# Designing a nanobody against translation initiation factor IF-3

The target is bacterial translation initiation factor IF-3, and the binder is a nanobody.

Target sequence: MTKKARINESIRVPEVRLIGADGSQVGIVPTEEAISQARESGLDLVEVAPDGKPPVCKIMDYGKYMYELSKKEKRARKRQHVVHLKEIQLKPKINDHDYLIKLKRARQFLERSHKVKVTVQFRGREMAHTEVGQRLLARMKDDLQEVGVLEQGGRMEGRRLVAIFSPKT

Starting design: QVQLQESGGGLVQAGGSLRLSCAASAAIFSLYRFGWYRQAPGKERAAAAAAGRGGSKYAADSVKGRFTISRDNAKNTVYLQMNSLKPEDTAVYYCAAFDVSRGGTFYWGQGTQVTVSS

Modelled complex:
Amino acid sequence: MTKKARINESIRVPEVRLIGADGSQVGIVPTEEAISQARESGLDLVEVAPDGKPPVCKIMDYGKYMYELSKKEKRARKRQHVVHLKEIQLKPKINDHDYLIKLKRARQFLERSHKVKVTVQFRGREMAHTEVGQRLLARMKDDLQEVGVLEQGGRMEGRRLVAIFSPKT
Amino acid sequence: QVQLQESGGGLVQAGGSLRLSCAASAAIFSLYRFGWYRQAPGKERAAAAAAGRGGSKYAADSVKGRFTISRDNAKNTVYLQMNSLKPEDTAVYYCAAFDVSRGGTFYWGQGTQVTVSS
């Protein structure tokens, strides 16, 4: 939670525009009286519009309000996540060491909720054995299954075999 | 659920007095915080006086020393004694009950007009 409101005795103005816990518009009330009303109900006086004249305050359960606010922000952040497409290029005859380096990179991108475009680049004579690239993509699909899913399978585009992985989040 | 009915308003000359009454239909009258609010022409409704369950009393600065809130638990009635009335006290006066047992629900009367002539 990044936004904080003044509550109870931290509200130092002499009067507030009071909204009851039921949403009712009570009117202009001295701050001390508004605090007393909140306290008698086991609730808090929360300054919801500090820029008002006088500031607007509402009687509410501040702890519950902050809990529900954090849930809304979490859901809104999830919906507004920007998906970036990250690229990784492989050679058909990549050795295990270099493969693991590329795999680690792809995993990191997927864990950060990015899509990963995997390209297997062939040379002229290597086009005779494009099945090697398909085996690499199948291996990578299995190795990434915990964090990603193959969105677009291996597709030849010229001398390149291209696949796209999406995060599972 | 609480129903509130105000009475005792009317026309009075400056310097005069009035006593407002608020009859409350509440199962447990002693569980409520009561207050008198007023709305003058062209102004927002504002608190004038309040009485807490424990006997604490509040009066707004504009009426301090002149208005006295009281409650009679035996008659389920809240009073506002208004003395030394001024033309600026002219307003519709509302009785309000604050139900602490229902999370701070407010109940309102329909209001009674007080007019203070100069």

Nothing here is measured in a laboratory: every structure and outcome comes from computation. Residues are numbered sequentially along each chain, not by an antibody scheme.

The nanobody starts against a helix and a neighbouring strand of the target. Its framework residues Arg45 and Ala47 form backbone hydrogen bonds with the target's Ile28, and its Glu44 pairs with the target's Arg17. In CDR1, Arg33 forms salt bridges with the target's helical Glu33 and Glu40. CDR3 places Phe98 and Phe106 against the target's Gln37.

Each variant is built on and compared with the reference, the best design so far. Substituted residues are always the binder's, and the partners they contact are the target's.

## Phe98Met/Gly103Asp/Phe106Ile

In CDR3, Phe98 rests against Gln37 and Ser41, while Gly103 grazes Ala21, Ser41 and Leu43. Phe106 covers Gly20, Val26 and Gln37, and its backbone hydrogen-bonds to Asp22. These substitutions likely make the binder much looser than the reference. No reliable placement emerges, perhaps because two rings are lost together.

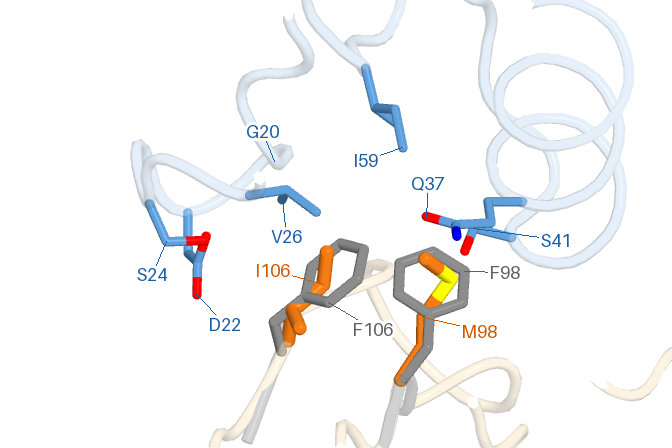
Phe106Ile and Phe98Met overlaid on the reference pose, with old side chains gray, new ones orange, and target residues including Val26 and Gln37 blue. The close-ups each come from a single predicted structure, whose polar contacts are dashed; the description keeps to bonds found in a majority of the models.

## Tyr58Phe/Phe98Tyr/Gly104Asp/Phe106Thr

Tyr58, in CDR2, touches Pro30, and Gly104 brushes Ala21 and Ser41; both CDR3 phenylalanines change too. Benchmarked against the reference, the variant ranks far lower for predicted binding. Its position is uncertain, but threonine plausibly covers too little of Val26.

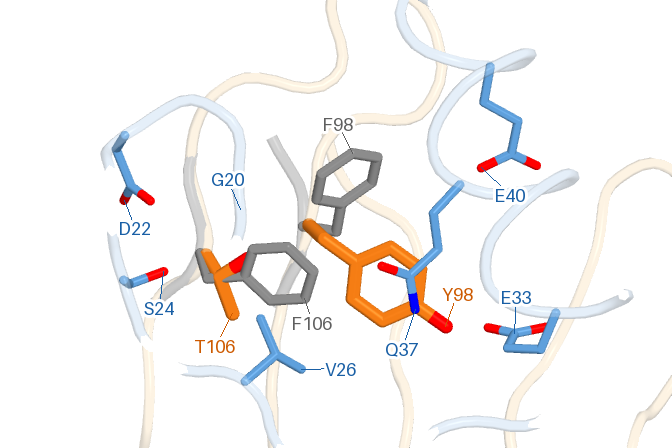
Phe106Thr and Phe98Tyr overlaid on the reference pose near the target's Val26 and Gln37.

## Arg33Tyr/Gly104Pro/Phe106Leu

Arg33 bridges Glu33 and Glu40, Gly104 makes only light contact, and Phe106 lies over Val26. The variant looks like a much worse binder in the prediction, with no dependable pose. Tyrosine cannot form salt bridges and proline restricts the loop, so several causes are possible.

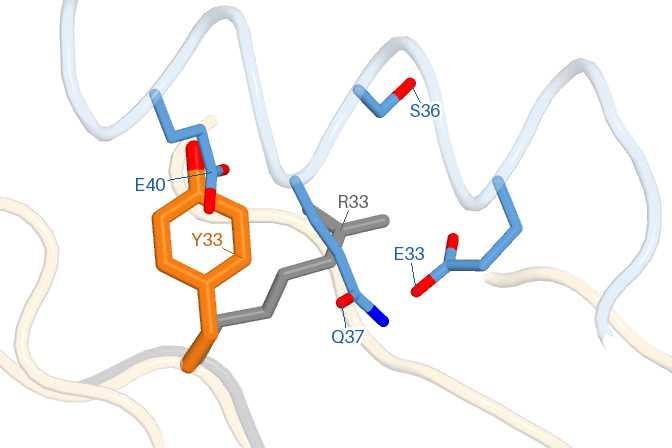
Arg33Tyr overlaid on the reference pose beside the target's Glu33 and Glu40.

## Phe106Tyr

This substitution adds a hydroxyl to the ring covering Gly20, Val26 and Gln37. It likely makes the binder much tighter, and the variant becomes the reference.

Tyr106 keeps the Val26 and Gln37 contacts and the backbone bond to Asp22, and gains a hydrogen bond to Gln37. The site seems to suit a ring that also satisfies a polar neighbour. Elsewhere, the binder's Ala50 meets Glu33, and its Tyr58 leaves Pro30 and bonds to Ser36.

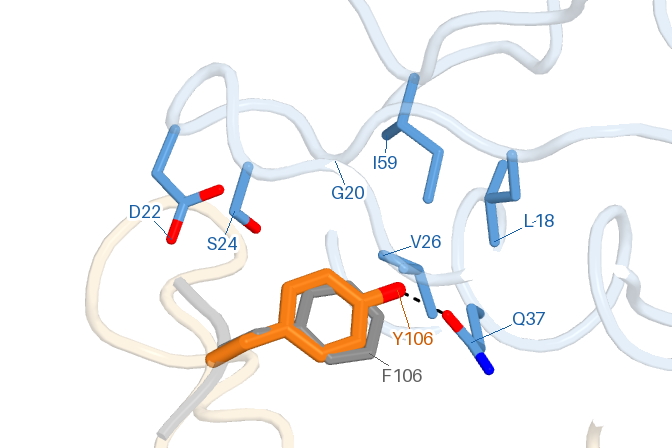
Phe106Tyr among the target's Asp22, Val26 and Gln37.

## Tyr58Ser/Phe98Thr/Gly104Ala/Thr105Met

Tyr58 now lies along Glu32, Glu33 and Ser36, Phe98 touches Gln37, and Gly104 and Thr105 skim Asp22. The variant ranks lower than the reference for predicted binding.

Ser58 hydrogen-bonds to Glu33 and Met105 reaches Asp22, but Thr98 has no lasting contact, and the binder's Tyr106 no longer presses against Gln37. Thinner coverage of the helix may outweigh the gains.

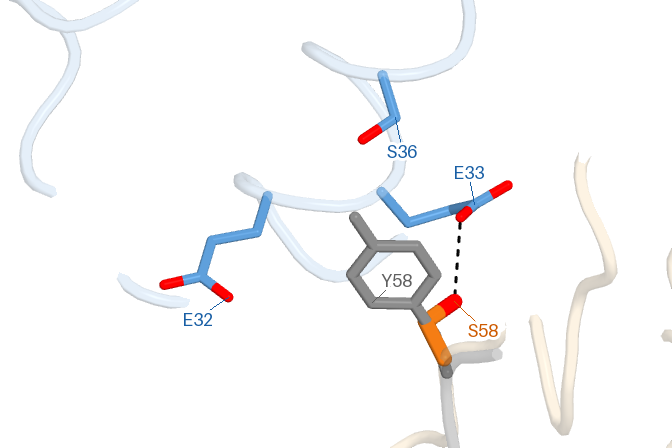
Tyr58Ser beside the target's Glu32, Glu33 and Ser36.

## Arg53Thr/Phe98Leu/Thr105Arg

Arg53, in CDR2, bonds to Glu40 through its backbone, Phe98 contacts Gln37, and Thr105 grazes Asp22. The variant looks like a better binder in the model and becomes the reference.

Thr53 keeps the backbone bond and adds packing and another hydrogen bond to Glu40. Leu98 maintains the Gln37 contact, and Arg105 lies against Asp22. The binder's Ile28 and Leu31 also reach the target, while the Ala50 contact and Tyr58's hydrogen bond lapse. A closer fit at Glu40 may help, but no substitution is tested alone.

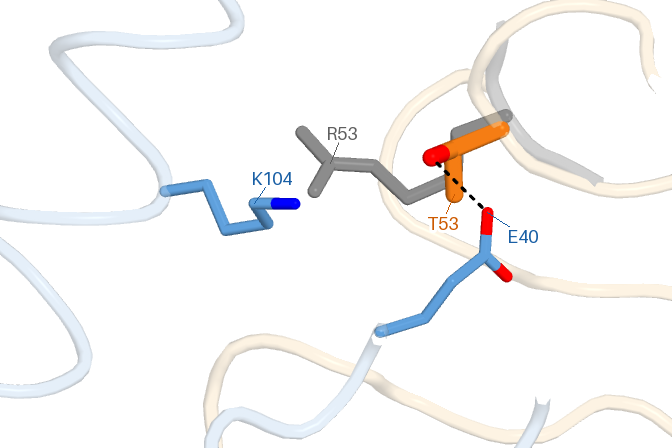
Arg53Thr near the target's Glu40 and Lys104, with the earlier binder overlaid on the new pose.

## Lys57Thr/Tyr58Val/Arg102Asn/Gly104His

Lys57 has no stable partner, and Tyr58 touches Pro30 and Glu33. Arg102 pairs with Glu146 but also lies against the like-charged Arg107, while Gly104 skims Ala21, Asp22 and Ser41. These substitutions likely make the binder tighter, and all are carried forward.

His104 settles against Ala21, Ser41 and Leu43, Val58 meets Glu32 and Glu33, and Thr57 and Asn102 make no lasting contact. The binder's Ala50 regains Glu33, while its Ile28 and Leu31 disengage. Filling space at 104 and relieving repulsion at 102 are both plausible explanations.

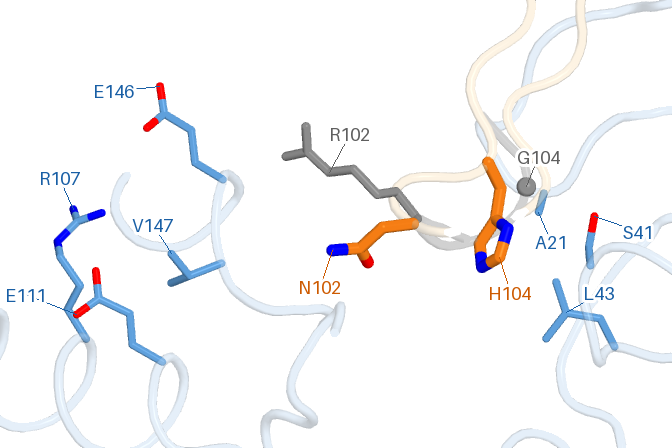
Gly104His and Arg102Asn with the target's Ala21, Ser41, Leu43, Arg107 and Glu146.

## Gly52Asp/Leu98Ile/Arg105Pro

Gly52 brushes Glu40, Leu98 contacts Gln37, and Arg105 now only grazes Asp22. Against the reference, the variant ranks far lower for predicted binding. The binder sits differently, and none of the new residues holds a contact. Aspartate near Glu40, or proline in CDR3, may disfavor the earlier arrangement.

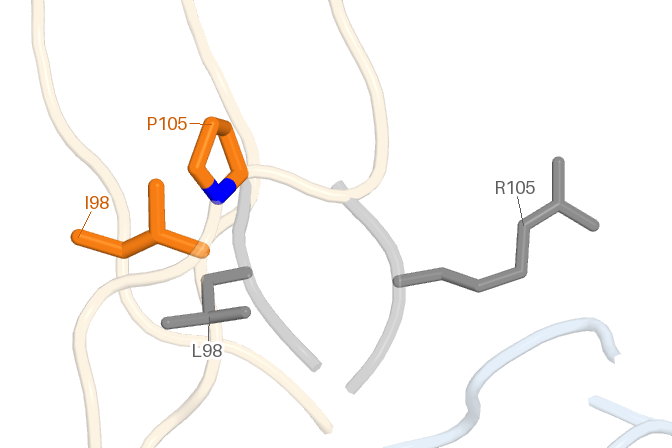
Leu98Ile and Arg105Pro, with the earlier binder overlaid on the new pose and no target residue near enough to draw.

## Arg33His/Leu98Asp/His104Tyr/Arg105Lys

Arg33 bridges the two glutamates, Leu98 meets Gln37, His104 occupies the patch by Leu43, and Arg105 skims Asp22. The variant looks like a much worse binder in the model and cannot be placed reliably. Shorter, mostly neutral histidine probably cannot sustain the salt bridges.

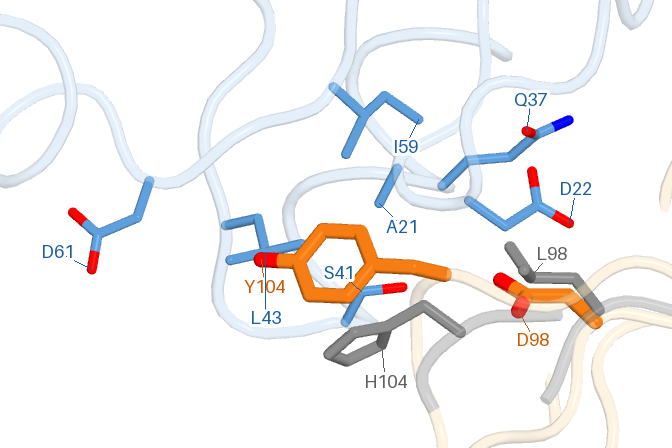
His104Tyr and Leu98Asp overlaid on the reference pose near the target's Gln37, Ser41 and Leu43.

## Arg33Thr/Thr53Asp/Leu98His

Arg33 and Thr53 both hold Glu40, while Leu98 touches Gln37. The substitutions likely make the binder far looser, and no trustworthy pose results. Removing a positive charge and adding a negative one would be expected to suit this acidic helix poorly.

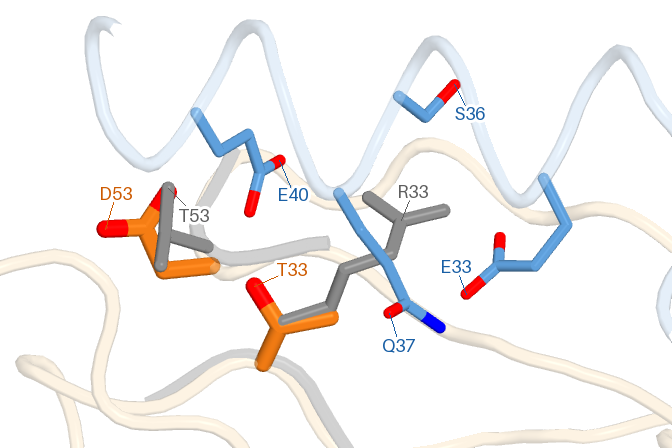
Arg33Thr and Thr53Asp overlaid on the reference pose by the target's Glu33 and Glu40.

## Ala50Glu/Gly52Asn/Leu98Val/Tyr106Leu

In CDR2, Ala50 touches Glu33 and Gly52 grazes Glu40; Leu98 and Tyr106 share Gln37. The variant ranks far below the reference for predicted binding, with its placement unresolved. Glu50 could repel Glu33, and leucine lacks tyrosine's ring and hydroxyl.

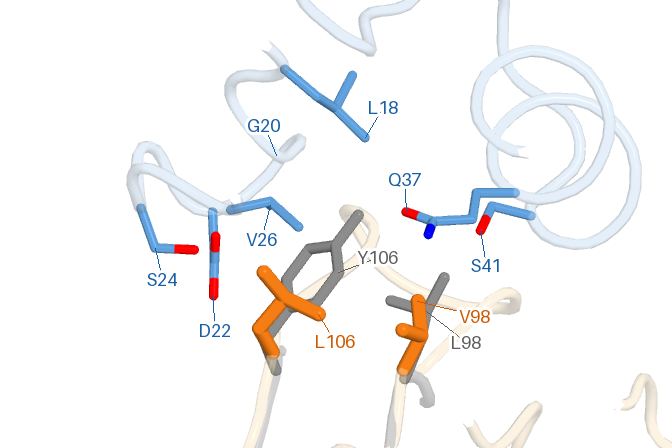
Tyr106Leu and Leu98Val overlaid on the reference pose near the target's Val26 and Gln37.

## His104Phe

His104 lies against Ala21, Ser41 and Leu43. In the prediction, the variant looks like neither a better nor a worse binder, so histidine stays. Phe104 touches the same residues, suggesting that a ring's bulk matters more here than its polarity.

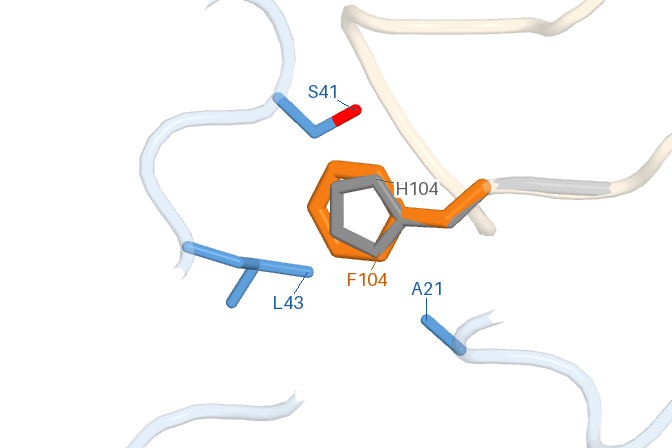
His104Phe against the target's Ala21, Ser41 and Leu43.

## Arg33Ser/Gly52Arg/Val58Thr/Leu98Ser

All four positions face the helix: Arg33 at Glu33 and Glu40, Gly52 near Glu40, Val58 at Glu32 and Glu33, and Leu98 at Gln37. The changes likely make the binder much looser, leaving its position uncertain. Arginine at 52 apparently cannot offset the other changes, and may itself crowd the interface.

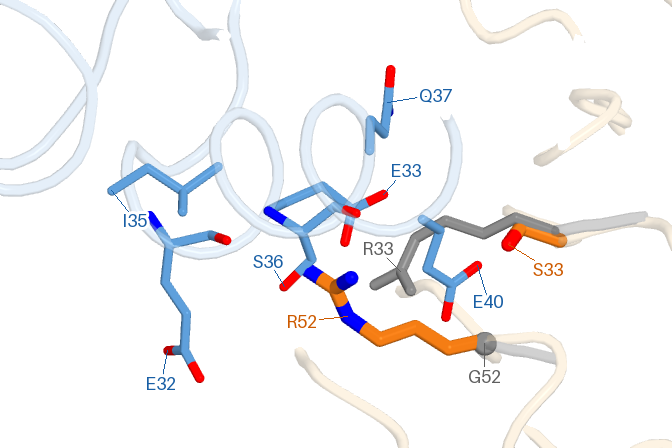
Arg33Ser and Gly52Arg overlaid on the reference pose along the target's Glu33, Ser36 and Glu40.

## Arg33Asn/Ala50Lys/Val58His

Arg33, Ala50 and Val58 all contact Glu33. The variant ranks far lower than the reference for predicted binding and finds no convincing pose. Lysine preserves the net charge, but may fit poorly in alanine's place or miss the partners that Arg33 reaches.

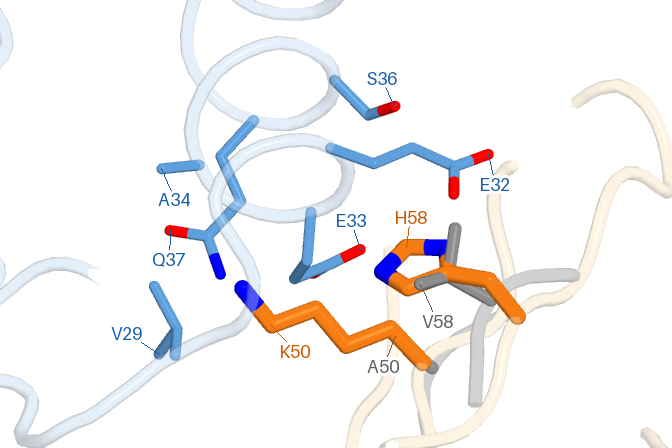
Val58His and Ala50Lys overlaid on the reference pose near the target's Glu32 and Glu33.

## Thr53Ile/Arg105Asn/Tyr106Asp

Thr53 holds Glu40, Arg105 brushes Asp22, and Tyr106 spans Gly20, Asp22, Val26 and Gln37. The variant looks like a much worse binder in the model, again without a reliable placement. Aspartate would probably leave Val26 poorly covered and bring negative charge near Asp22.

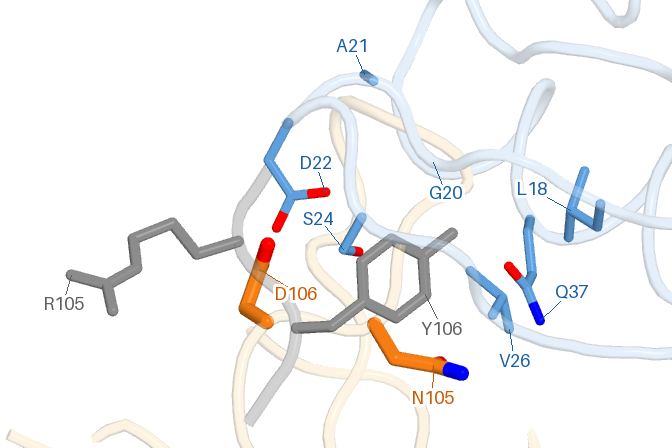
Tyr106Asp and Arg105Asn overlaid on the reference pose beside the target's Asp22, Val26 and Gln37.

## What the target wants

The best design carries Arg53Thr/Lys57Thr/Tyr58Val/Phe98Leu/Arg102Asn/Gly104His/Thr105Arg/Phe106Tyr. It has a confidently modelled interface and is predicted to bind far better than the start.

Final design: QVQLQESGGGLVQAGGSLRLSCAASAAIFSLYRFGWYRQAPGKERAAAAAAGTGGSTVAADSVKGRFTISRDNAKNTVYLQMNSLKPEDTAVYYCAALDVSNGHRYYWGQGTQVTVSS

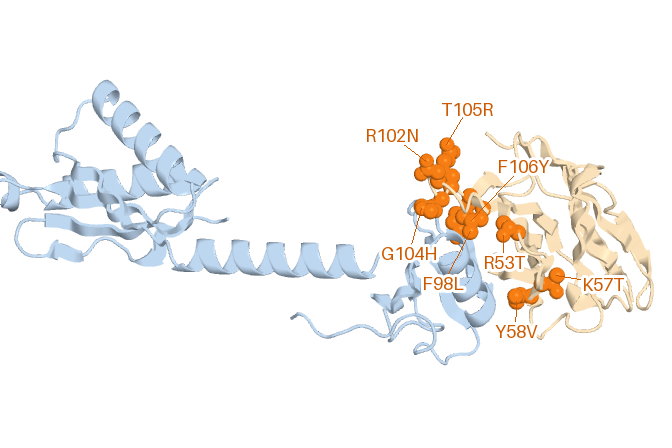
The whole final complex, with the target pale blue, the binder pale orange and the substituted side chains as orange spheres.

The predictions most clearly favor tyrosine at binder position 106, covering the target's Val26 and hydrogen-bonding to its Gln37. They also favor keeping Arg33 between the target's Glu33 and Glu40, although it is never replaced alone. Leucine or phenylalanine at 98 maintains contact with Gln37, threonine at 53 fits against Glu40, and histidine or phenylalanine serves equally at 104. The binder's framework residues Tyr37, Glu44, Arg45, Ala47 and Trp108 hold the target around its Val26 and Ile28, but remain untested.

The predictions disfavor losing the ring at 106, shrinking 98 to a small polar residue, enlarging Ala50 or Gly52, adding proline to CDR3, and placing acidic side chains near the target's Asp22, Glu33 or Glu40. These cautions are inferences, since each comes from variants with several substitutions.